# Mutating a nanobody against a DprA winged helix domain

An arginine in a surface loop stands out at this site on the DprA winged helix domain-containing protein from Nitrospira, where it is the only positively charged residue among leucines, glutamates and a few other side chains. The binder was a nanobody (VHH) of 124 residues. All structures and outcomes described here were predicted by a model, and none was measured in an experiment.

Target sequence: MVHPSISPTSEGLILDLLGLRNSLTLEQVVTLLPELSWNQVFKTVDELSRRGEIILLRRGFEYEIERMSSKARVLACAG

Starting nanobody: QVQLQESGGGLVQAGGSLRLSCAASEHLSSDSSLGWFRQAPGKEREFVAAIIWITDRTYYADSVKGRFTISRDNAKRTQYLQMSSLKPEDTAVYYCAAGLKIKPVRREENYDYWGQGTQVTVSS

The predicted pose of the binder on its target:
């Protein structure tokens, strides 16, 4: 049997942060989740953005992320 | 202008416990980091512990991990450092600090406001 895993994924951790604050820079994400490397953060953000779960914005030399609106995500899933 | 006031320092025997408090003169935003640093005579000031308001995540220096606990009470605008299993090498002036932006918590230059410090002395 598989014990219910409360193994926070990189995706789950980043989406949880965006539930607490609408937008974050990647530097802030790394600061808030020191268990994730920069490479893990970049990879995860890229994957979430490609799937439309977050919005990746460039501001000068920084990247910011925002969670896609709840209404938009629900509509996309329902088809 | 935020003012921070520490209290709770004093003399304690090795193995004992002590709780430091730090009260802020006004509410801080959810972007704030609340931290503790310490400085022993003849040494550089070093990071002890921090808590980030928005996540409630806590961070500790390796030397205090498992022995010290940082917490906060937003209603009272106060943060606490509960120190247990104290050792003579914990003897230092302890400073509370507040940073207004989400930045790496272990670097003292990321904190904008500082208390005056409170002496903690651990006798053997």
């Amino acid at each position: 049997m598989v014990h219910p895993s409360i193994s926070p994924t990189s995706e789950g951790l980043i989406l949880d942060l965006l539930g607490l604050r609408n937008s974050l820079t990647l530097e802030q994400v790394v600061t808030l989740l020191p268990e994730l490397s920069w490479n893990q953060v970049f990879k995860t953000v890229d994957e979430l953005s490609r799937r439309g779960e977050i919005i990746l914005l460039r501001r000068g030399f920084e990247y910011e992320i925002e969670r896609m609106s709840s209404k938009a995500r629900v509509l996309a899933c329902a088809g | 202008q935020v003012q921070l006031q520490e209290s709770g320092g004093g003399l304690v025997q090795a193995g004992g416990s002590l709780r430091l408090s730090c009260a802020a003169s006004e509410h801080l935003s959810s972007d704030s980091s609340l931290g503790w640093f310490r400085q022993a005579p003849g040494k550089e000031r070093e990071f002890v512990a921090a808590i980030i308001w928005i996540t409630d995540r806590t961070y500790y220096a390796d030397s205090v991990k498992g022995r010290f606990t940082i917490s906060r009470d937003n209603a009272k605008r106060t943060q606490y450092l509960q120190m247990s299993s104290l050792k003579p090498e914990d003897t230092a002036v302890y400073y509370c600090a507040a940073g207004l932006k989400i930045k790496p918590v272990r670097r003292e230059e990321n904190y904008d406001y500082w208390g005056q410090g409170t002496q903690v002395t651990v006798s053997s």

Residues were numbered sequentially along each chain, without an antibody numbering scheme. The target presented L13, L17, L20, E27, Q28, T31 and L32 on helices, and R21, L33, P34 and E35 on loops. In the starting complex, the nanobody's D31 (CDR1) formed a salt bridge with target R21. In CDR2, I52 rested on target L32, I54 on L20 and R21, and Y59 on P34, while R57 paired with E35. From CDR3, I102 lay against target Q28, T31 and L32.

All mutations were in the nanobody. Each mutant was built on and compared with the template, the best design up to that point, which was initially the starting nanobody.

## 1. I102S

The I102S mutant ranked lower than the template. Isoleucine at this CDR3 position had covered target Q28, T31 and L32, whereas the serine mutant could not be placed confidently on the target. A small, polar side chain probably left too much of that helical surface uncovered.

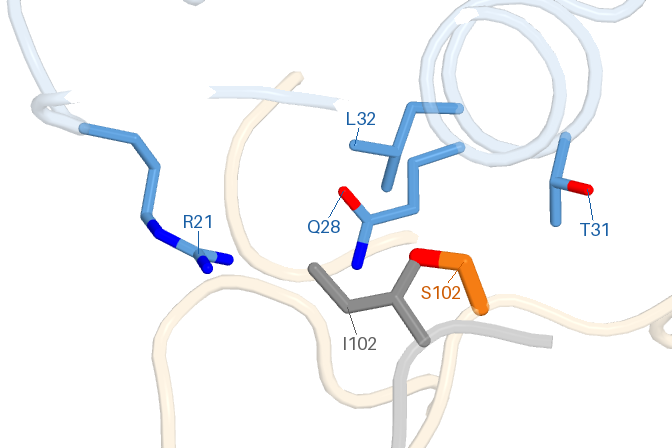
I102S beside target Q28, T31 and L32, with the old side chain in gray, the new one in orange and target residues in blue. In every panel, a dashed line is a polar contact in that particular model; a bond that most other predictions lack is treated as absent in the text.

## 2. T55I/R57H

Two CDR2 mutations, T55I/R57H, together lowered the ranking. T55 had only grazed target L17, L20 and L32, while R57 had formed the salt bridge to E35. No reliable pose emerged. Histidine, shorter than arginine and mostly uncharged, was a likely liability, although a contribution from I55 could not be excluded.

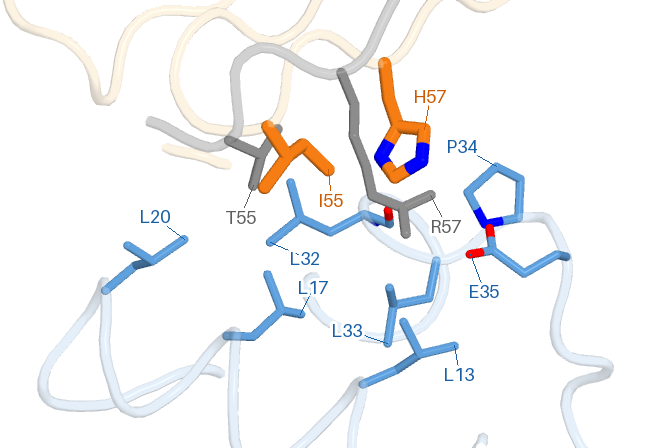
T55I/R57H near target L17, L20, L32 and E35.

## 3. I102V

With I102V, the design again ranked lower. Valine preserved the branched, nonpolar character of isoleucine, yet its binding geometry was uncertain. Together with the serine result, this suggested that CDR3 needed the full reach of isoleucine to span target Q28, T31 and L32.

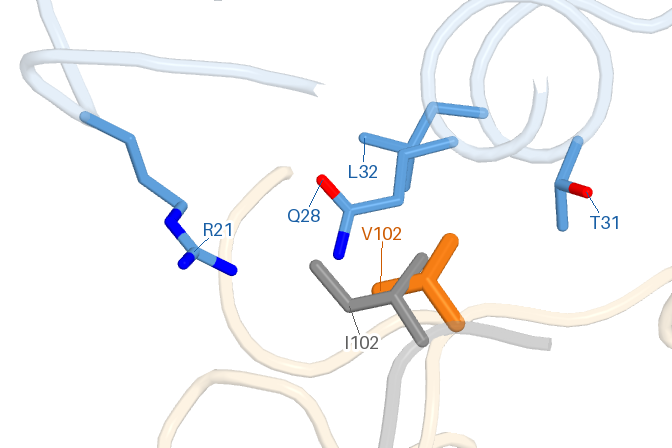
I102V next to target Q28, T31 and L32.

## 4. I54L/G99A

The I54L/G99A mutant ranked higher and became the template. In CDR2, leucine lay against target L20 and R21 just as isoleucine had, and position 99 in CDR3 made no consistent target contact as either glycine or alanine. The contacts therefore did not explain the gain. Leucine's different branching may have fitted better, or alanine may have stiffened CDR3, but neither mutation was tested alone.

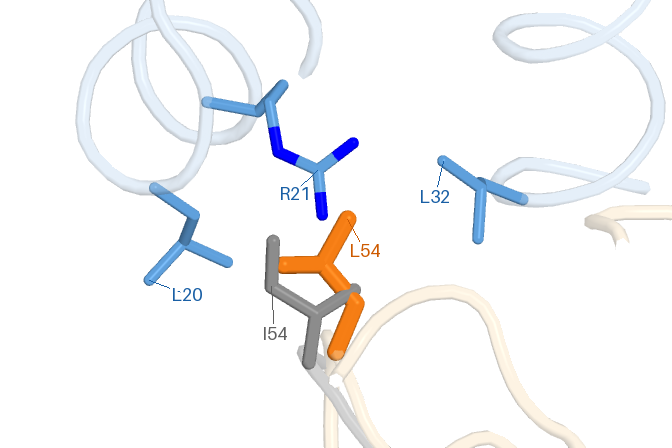
The I54L mutation beside target L20, R21 and L32.

## 5. D31E/I52F

D31E/I52F ranked about level with the template and was not carried forward. In CDR1, the longer E31 kept the salt bridge to target R21 and also lay against that residue. In CDR2, F52 reached target T31 as well as L32, and the unchanged Y59 gained a hydrogen bond to the L32 backbone. The pair was tolerated, but the added contacts brought no net benefit.

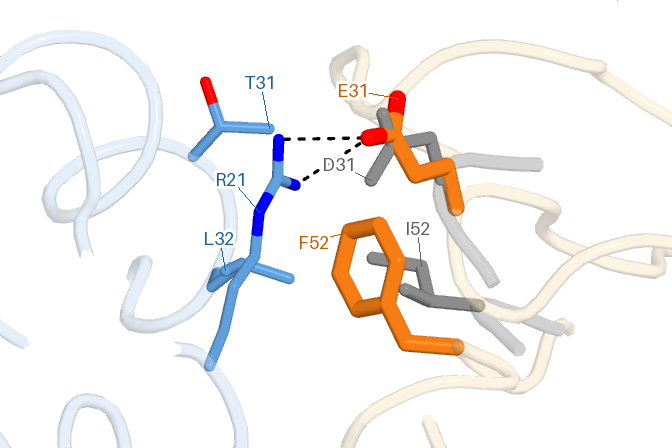
D31E/I52F with target R21, T31 and L32.

## 6. R57L

R57L sent the design far lower in the ranking. Leucine had no charge with which to replace the CDR2 arginine's salt bridge to target E35, and the model found no dependable pose. As a single mutation, it pointed directly to the importance of R57, most plausibly through that ion pair.

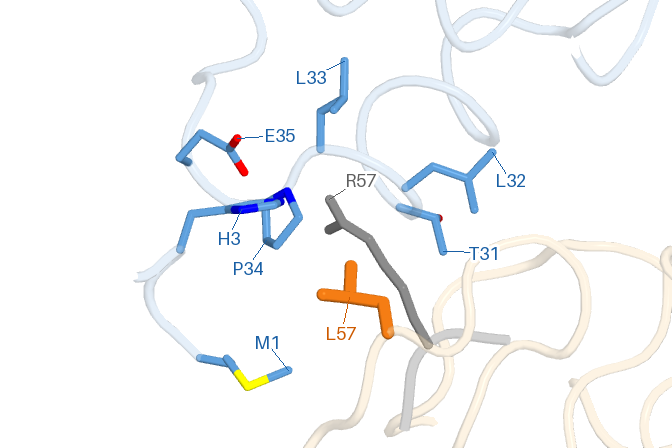
R57L near target L33, P34 and E35.

## 7. L54W/T55Y

The double mutant L54W/T55Y ranked far lower. L54 had nestled against target L20 and R21, with T55 lightly touching the neighbouring leucines. The mutant's orientation was unresolved. Two adjacent aromatic side chains may have crowded this part of CDR2, though their effects could not be separated.

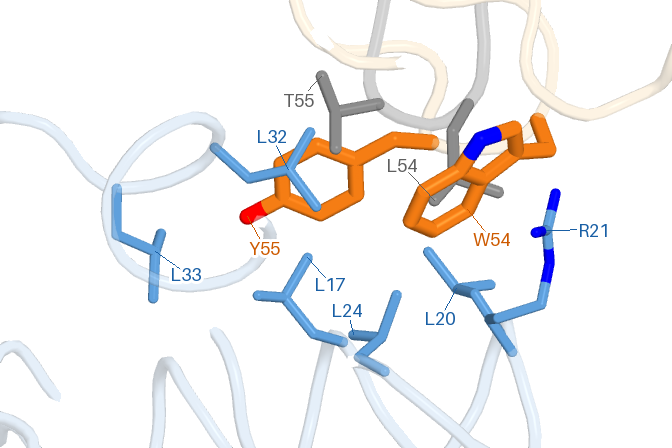
L54W/T55Y facing target L17, L20, R21 and L32.

## 8. L54Y

On its own, L54Y ranked below the template. Leucine's contact with target L20 and R21 gave way to a complex that could not be modelled with confidence. Since both isoleucine and leucine had been accommodated here, the surface appeared to suit a compact aliphatic group better than a rigid ring bearing a hydroxyl.

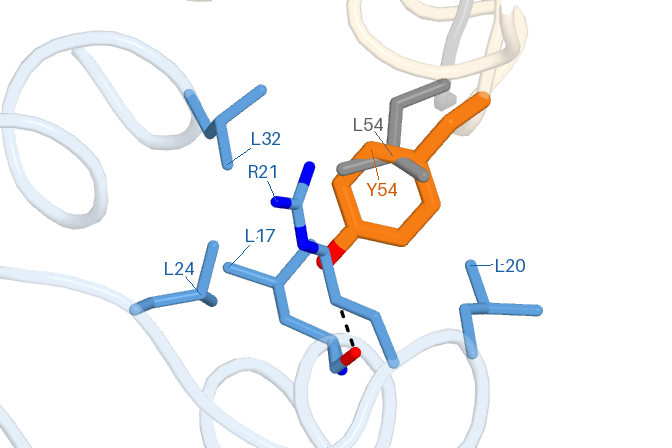
L54Y alongside target L20, R21 and L32.

## 9. R57P

A far lower ranking followed R57P. Proline removed the charge that had paired with target E35, and no trustworthy pose remained. It also restricts the backbone and lacks an amide hydrogen, so it may have distorted CDR2 as well.

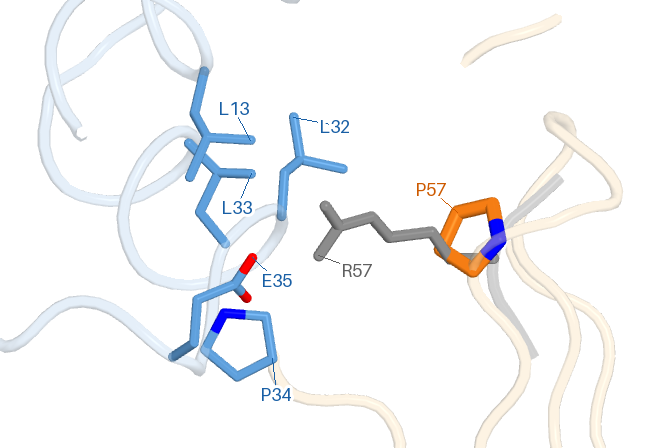
R57P near target P34 and E35, with the mutant laid onto the template's pose.

## 10. L54W/Y59F

L54W/Y59F ranked far below the template. These CDR2 positions had contacted separate parts of the target, L54 at L20 and R21 and Y59 at P34, and the mutant had no well-defined placement. Phenylalanine removed only a hydroxyl, so the bulky tryptophan was the likelier cause, but the pairing left this unproven.

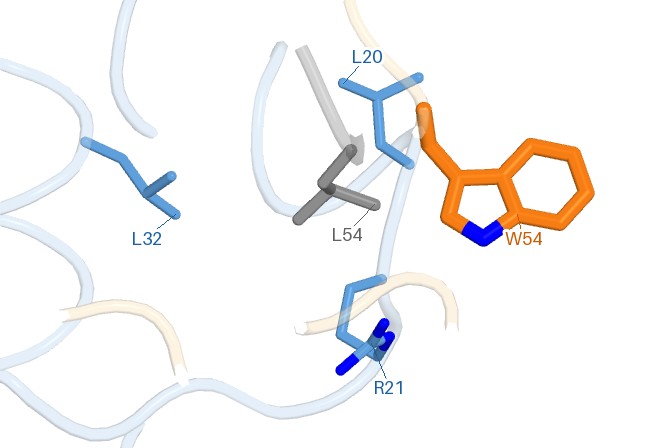
The L54W mutation by target L20, R21 and L32, with the mutant laid onto the template's pose.

## 11. D31N/R57F

Combining D31N with R57F gave a far lower ranking. The mutations neutralised the nanobody's side of both salt bridges, D31 to target R21 and R57 to target E35. The model could not settle on a pose, and either loss might have been enough.

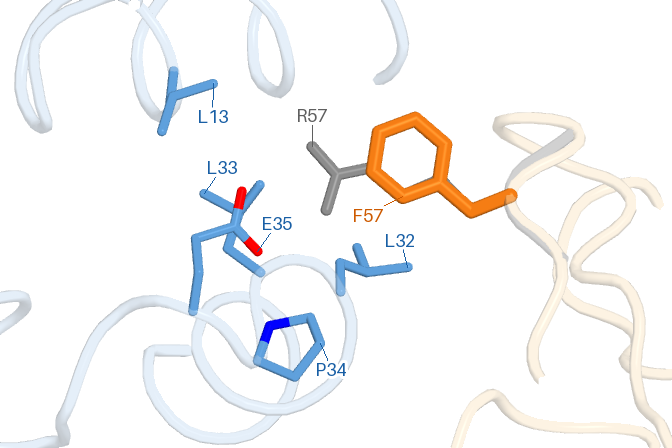
The R57F mutation near target P34 and E35, with the mutant superimposed on the template's pose.

## 12. R57M

The R57M mutant ranked lower, though by less than the leucine and proline mutants. It too lacked a convincing pose. Methionine's long, flexible chain may have imitated part of the arginine, but it could not form a salt bridge with target E35.

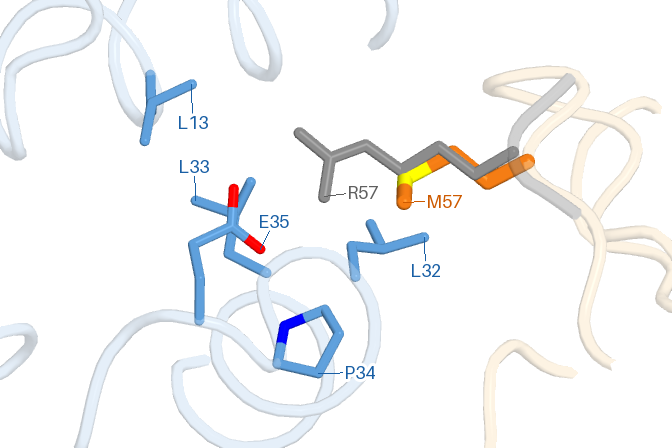
R57M beside target L33, P34 and E35.

## 13. D31V/T55R

For D31V/T55R, the ranking was far lower. Valine removed the CDR1 acid that had paired with target R21, while arginine put a large, charged group where T55 had brushed L17, L20 and L32. Either change could have accounted for the unreliable pose.

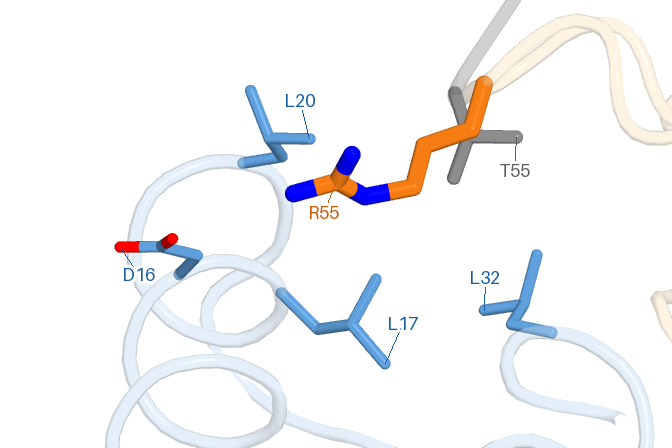
The T55R mutation near target D16, L17, L20 and L32.

## 14. S30Y/L54W

S30Y/L54W also fell far lower. In the template, S30 of CDR1 had made a hydrogen bond to target R21, and L54 had rested on that arginine and L20. The mutant was not positioned with confidence, perhaps because two large rings now crowded R21. Every mutant containing W54 ranked far lower, although each carried a second mutation.

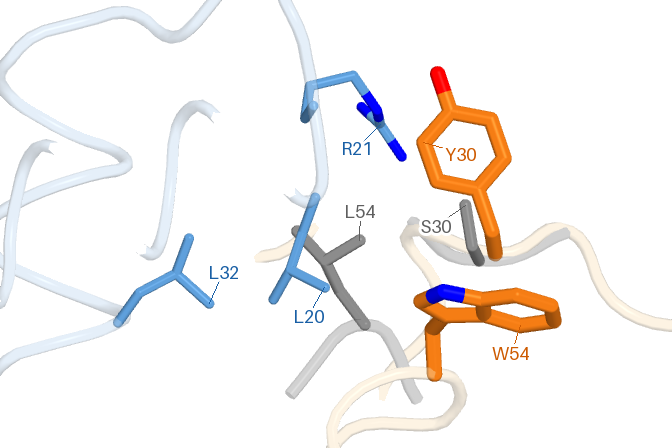
S30Y/L54W around target L20 and R21, with the mutant laid onto the template's pose.

## 15. D31Q/K103Y

The D31Q/K103Y pair ranked far lower than the template. Glutamine could offer target R21 hydrogen bonds but not the charge of D31, and K103 in CDR3 had only skimmed target T31. With no secure pose to inspect, the lost salt bridge was the more obvious explanation, though Y103 may have contributed.

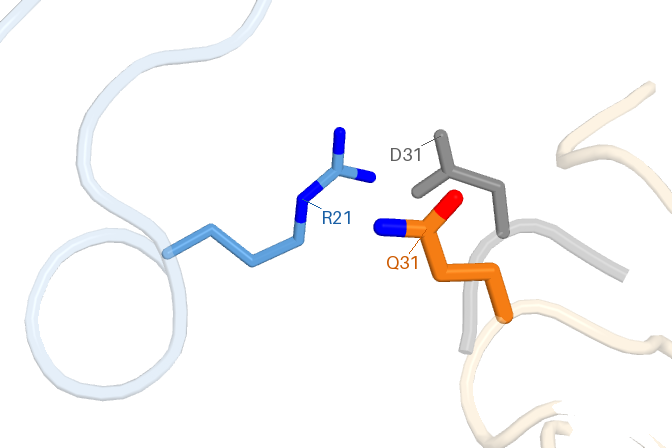
The D31Q mutation next to target R21.

## 16. D31E/P104T

D31E/P104T ranked far lower, and its mode of binding was uncertain. D31 had paired with target R21, whereas P104 in CDR3 had made only glancing contact with T31. Because E31 had preserved the salt bridge in mutant 5, suspicion fell on the loss of a proline that may have shaped CDR3. However, F52 might have compensated for E31 in that earlier mutant.

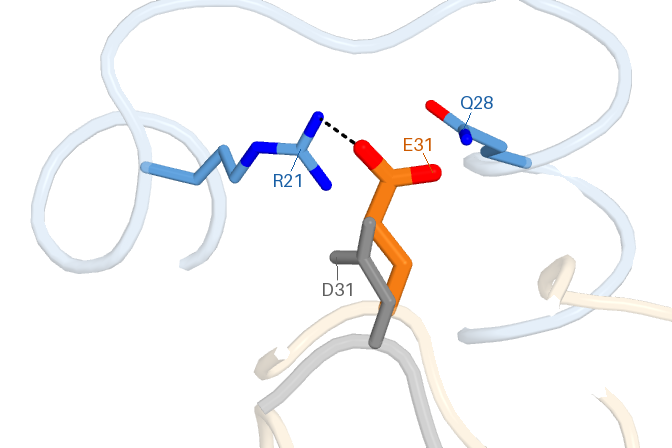
The D31E mutation near target R21 and Q28.

## 17. S30F

The single mutation S30F placed the design far lower. Phenylalanine could not reproduce the CDR1 serine's hydrogen bond to target R21, and no confident complex was obtained. The missing hydroxyl, the added bulk or both may have been responsible.

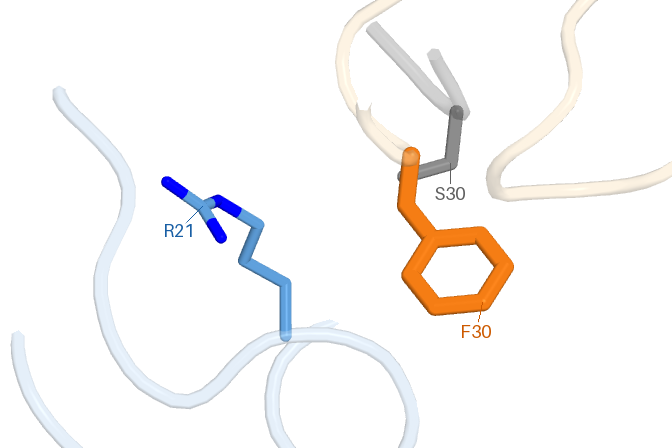
S30F beside target R21.

## 18. D31L

With D31L, the nanobody ranked far lower. Leucine resembles aspartate in branching but could not form its salt bridge with target R21, and the pose became unreliable. This isolated change supported the inference that the missing charge had also hurt the asparagine, valine and glutamine mutants.

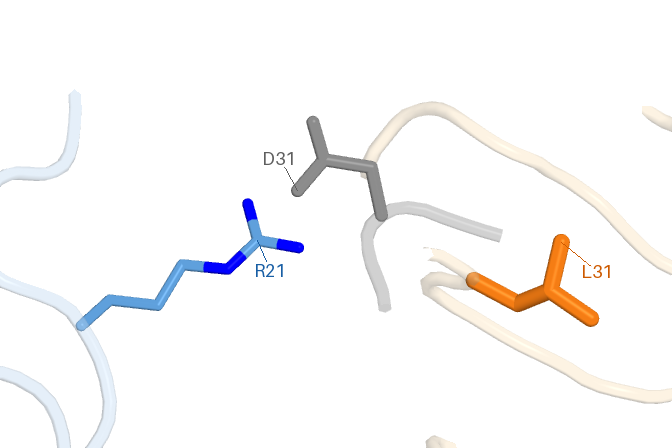
D31L facing target R21.

## 19. Y59L

The Y59L mutant ranked far higher and became the template. Leucine at this CDR2 position rested on target P34, as tyrosine had, and new contacts appeared elsewhere. The nanobody's T55 formed a hydrogen bond to the backbone of target L32, R57 lay against P34, and P104 met E27. The smaller side chain probably allowed the nanobody to settle more closely onto the target.

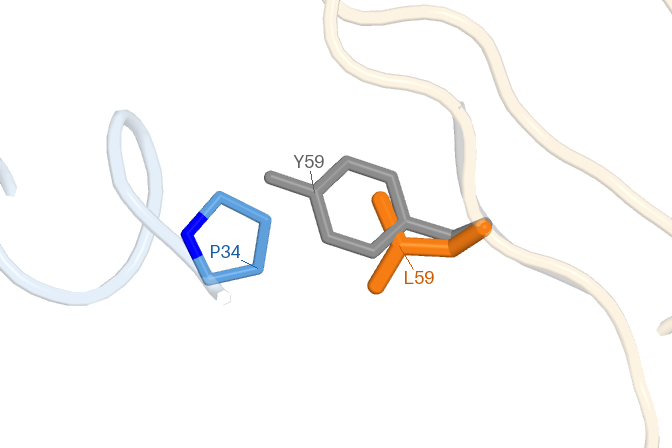
Y59L at target P34, with the earlier nanobody laid onto the mutant's pose.

## The resulting design

The best design overall carried I54L/Y59L/G99A. It ranked far higher than the starting nanobody, and its interface was predicted with moderate confidence.

Final nanobody: QVQLQESGGGLVQAGGSLRLSCAASEHLSSDSSLGWFRQAPGKEREFVAAIIWLTDRTLYADSVKGRFTISRDNAKRTQYLQMSSLKPEDTAVYYCAAALKIKPVRREENYDYWGQGTQVTVSS

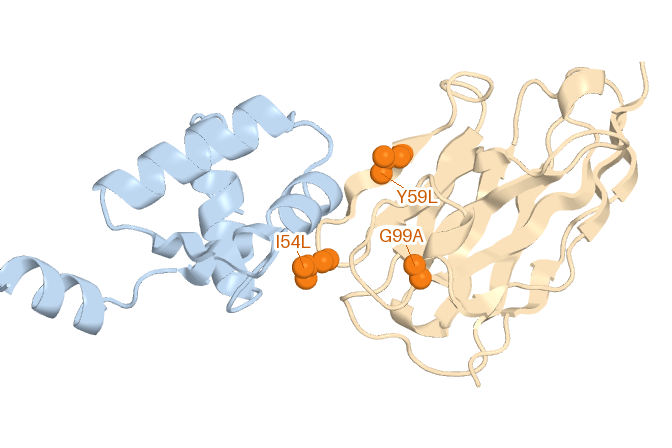
The whole final complex, with the target in pale blue, the nanobody in pale orange and side chains that differ from the start as orange spheres.

## What the target wanted from a binder

The predictions favored a nonpolar centre flanked by two salt bridges. Target R21 was best served by an acid at nanobody position 31 and a small hydrogen-bonding serine at 30. Target E35 called for arginine at 57, where every replacement tried ranked lower.

Between these charges, medium-sized aliphatic side chains were preferred. The nanobody's I52 covered target L32 and P34, L54 covered L20, R21 and L32, and I102 spanned Q28, T31 and L32. Leucine at 59, against target P34, gave the clearest gain. T55 supplied a hydrogen bond to the target's L32 backbone and P104 rested on E27, although neither was mutated alone.

The predictions argued against neutralising either salt bridge, shortening the side chain at 102, or placing aromatic rings at 30 or 54. A ring at 52 was tolerated alongside D31E without improving the ranking, so a closer fit appeared to count for more than added bulk.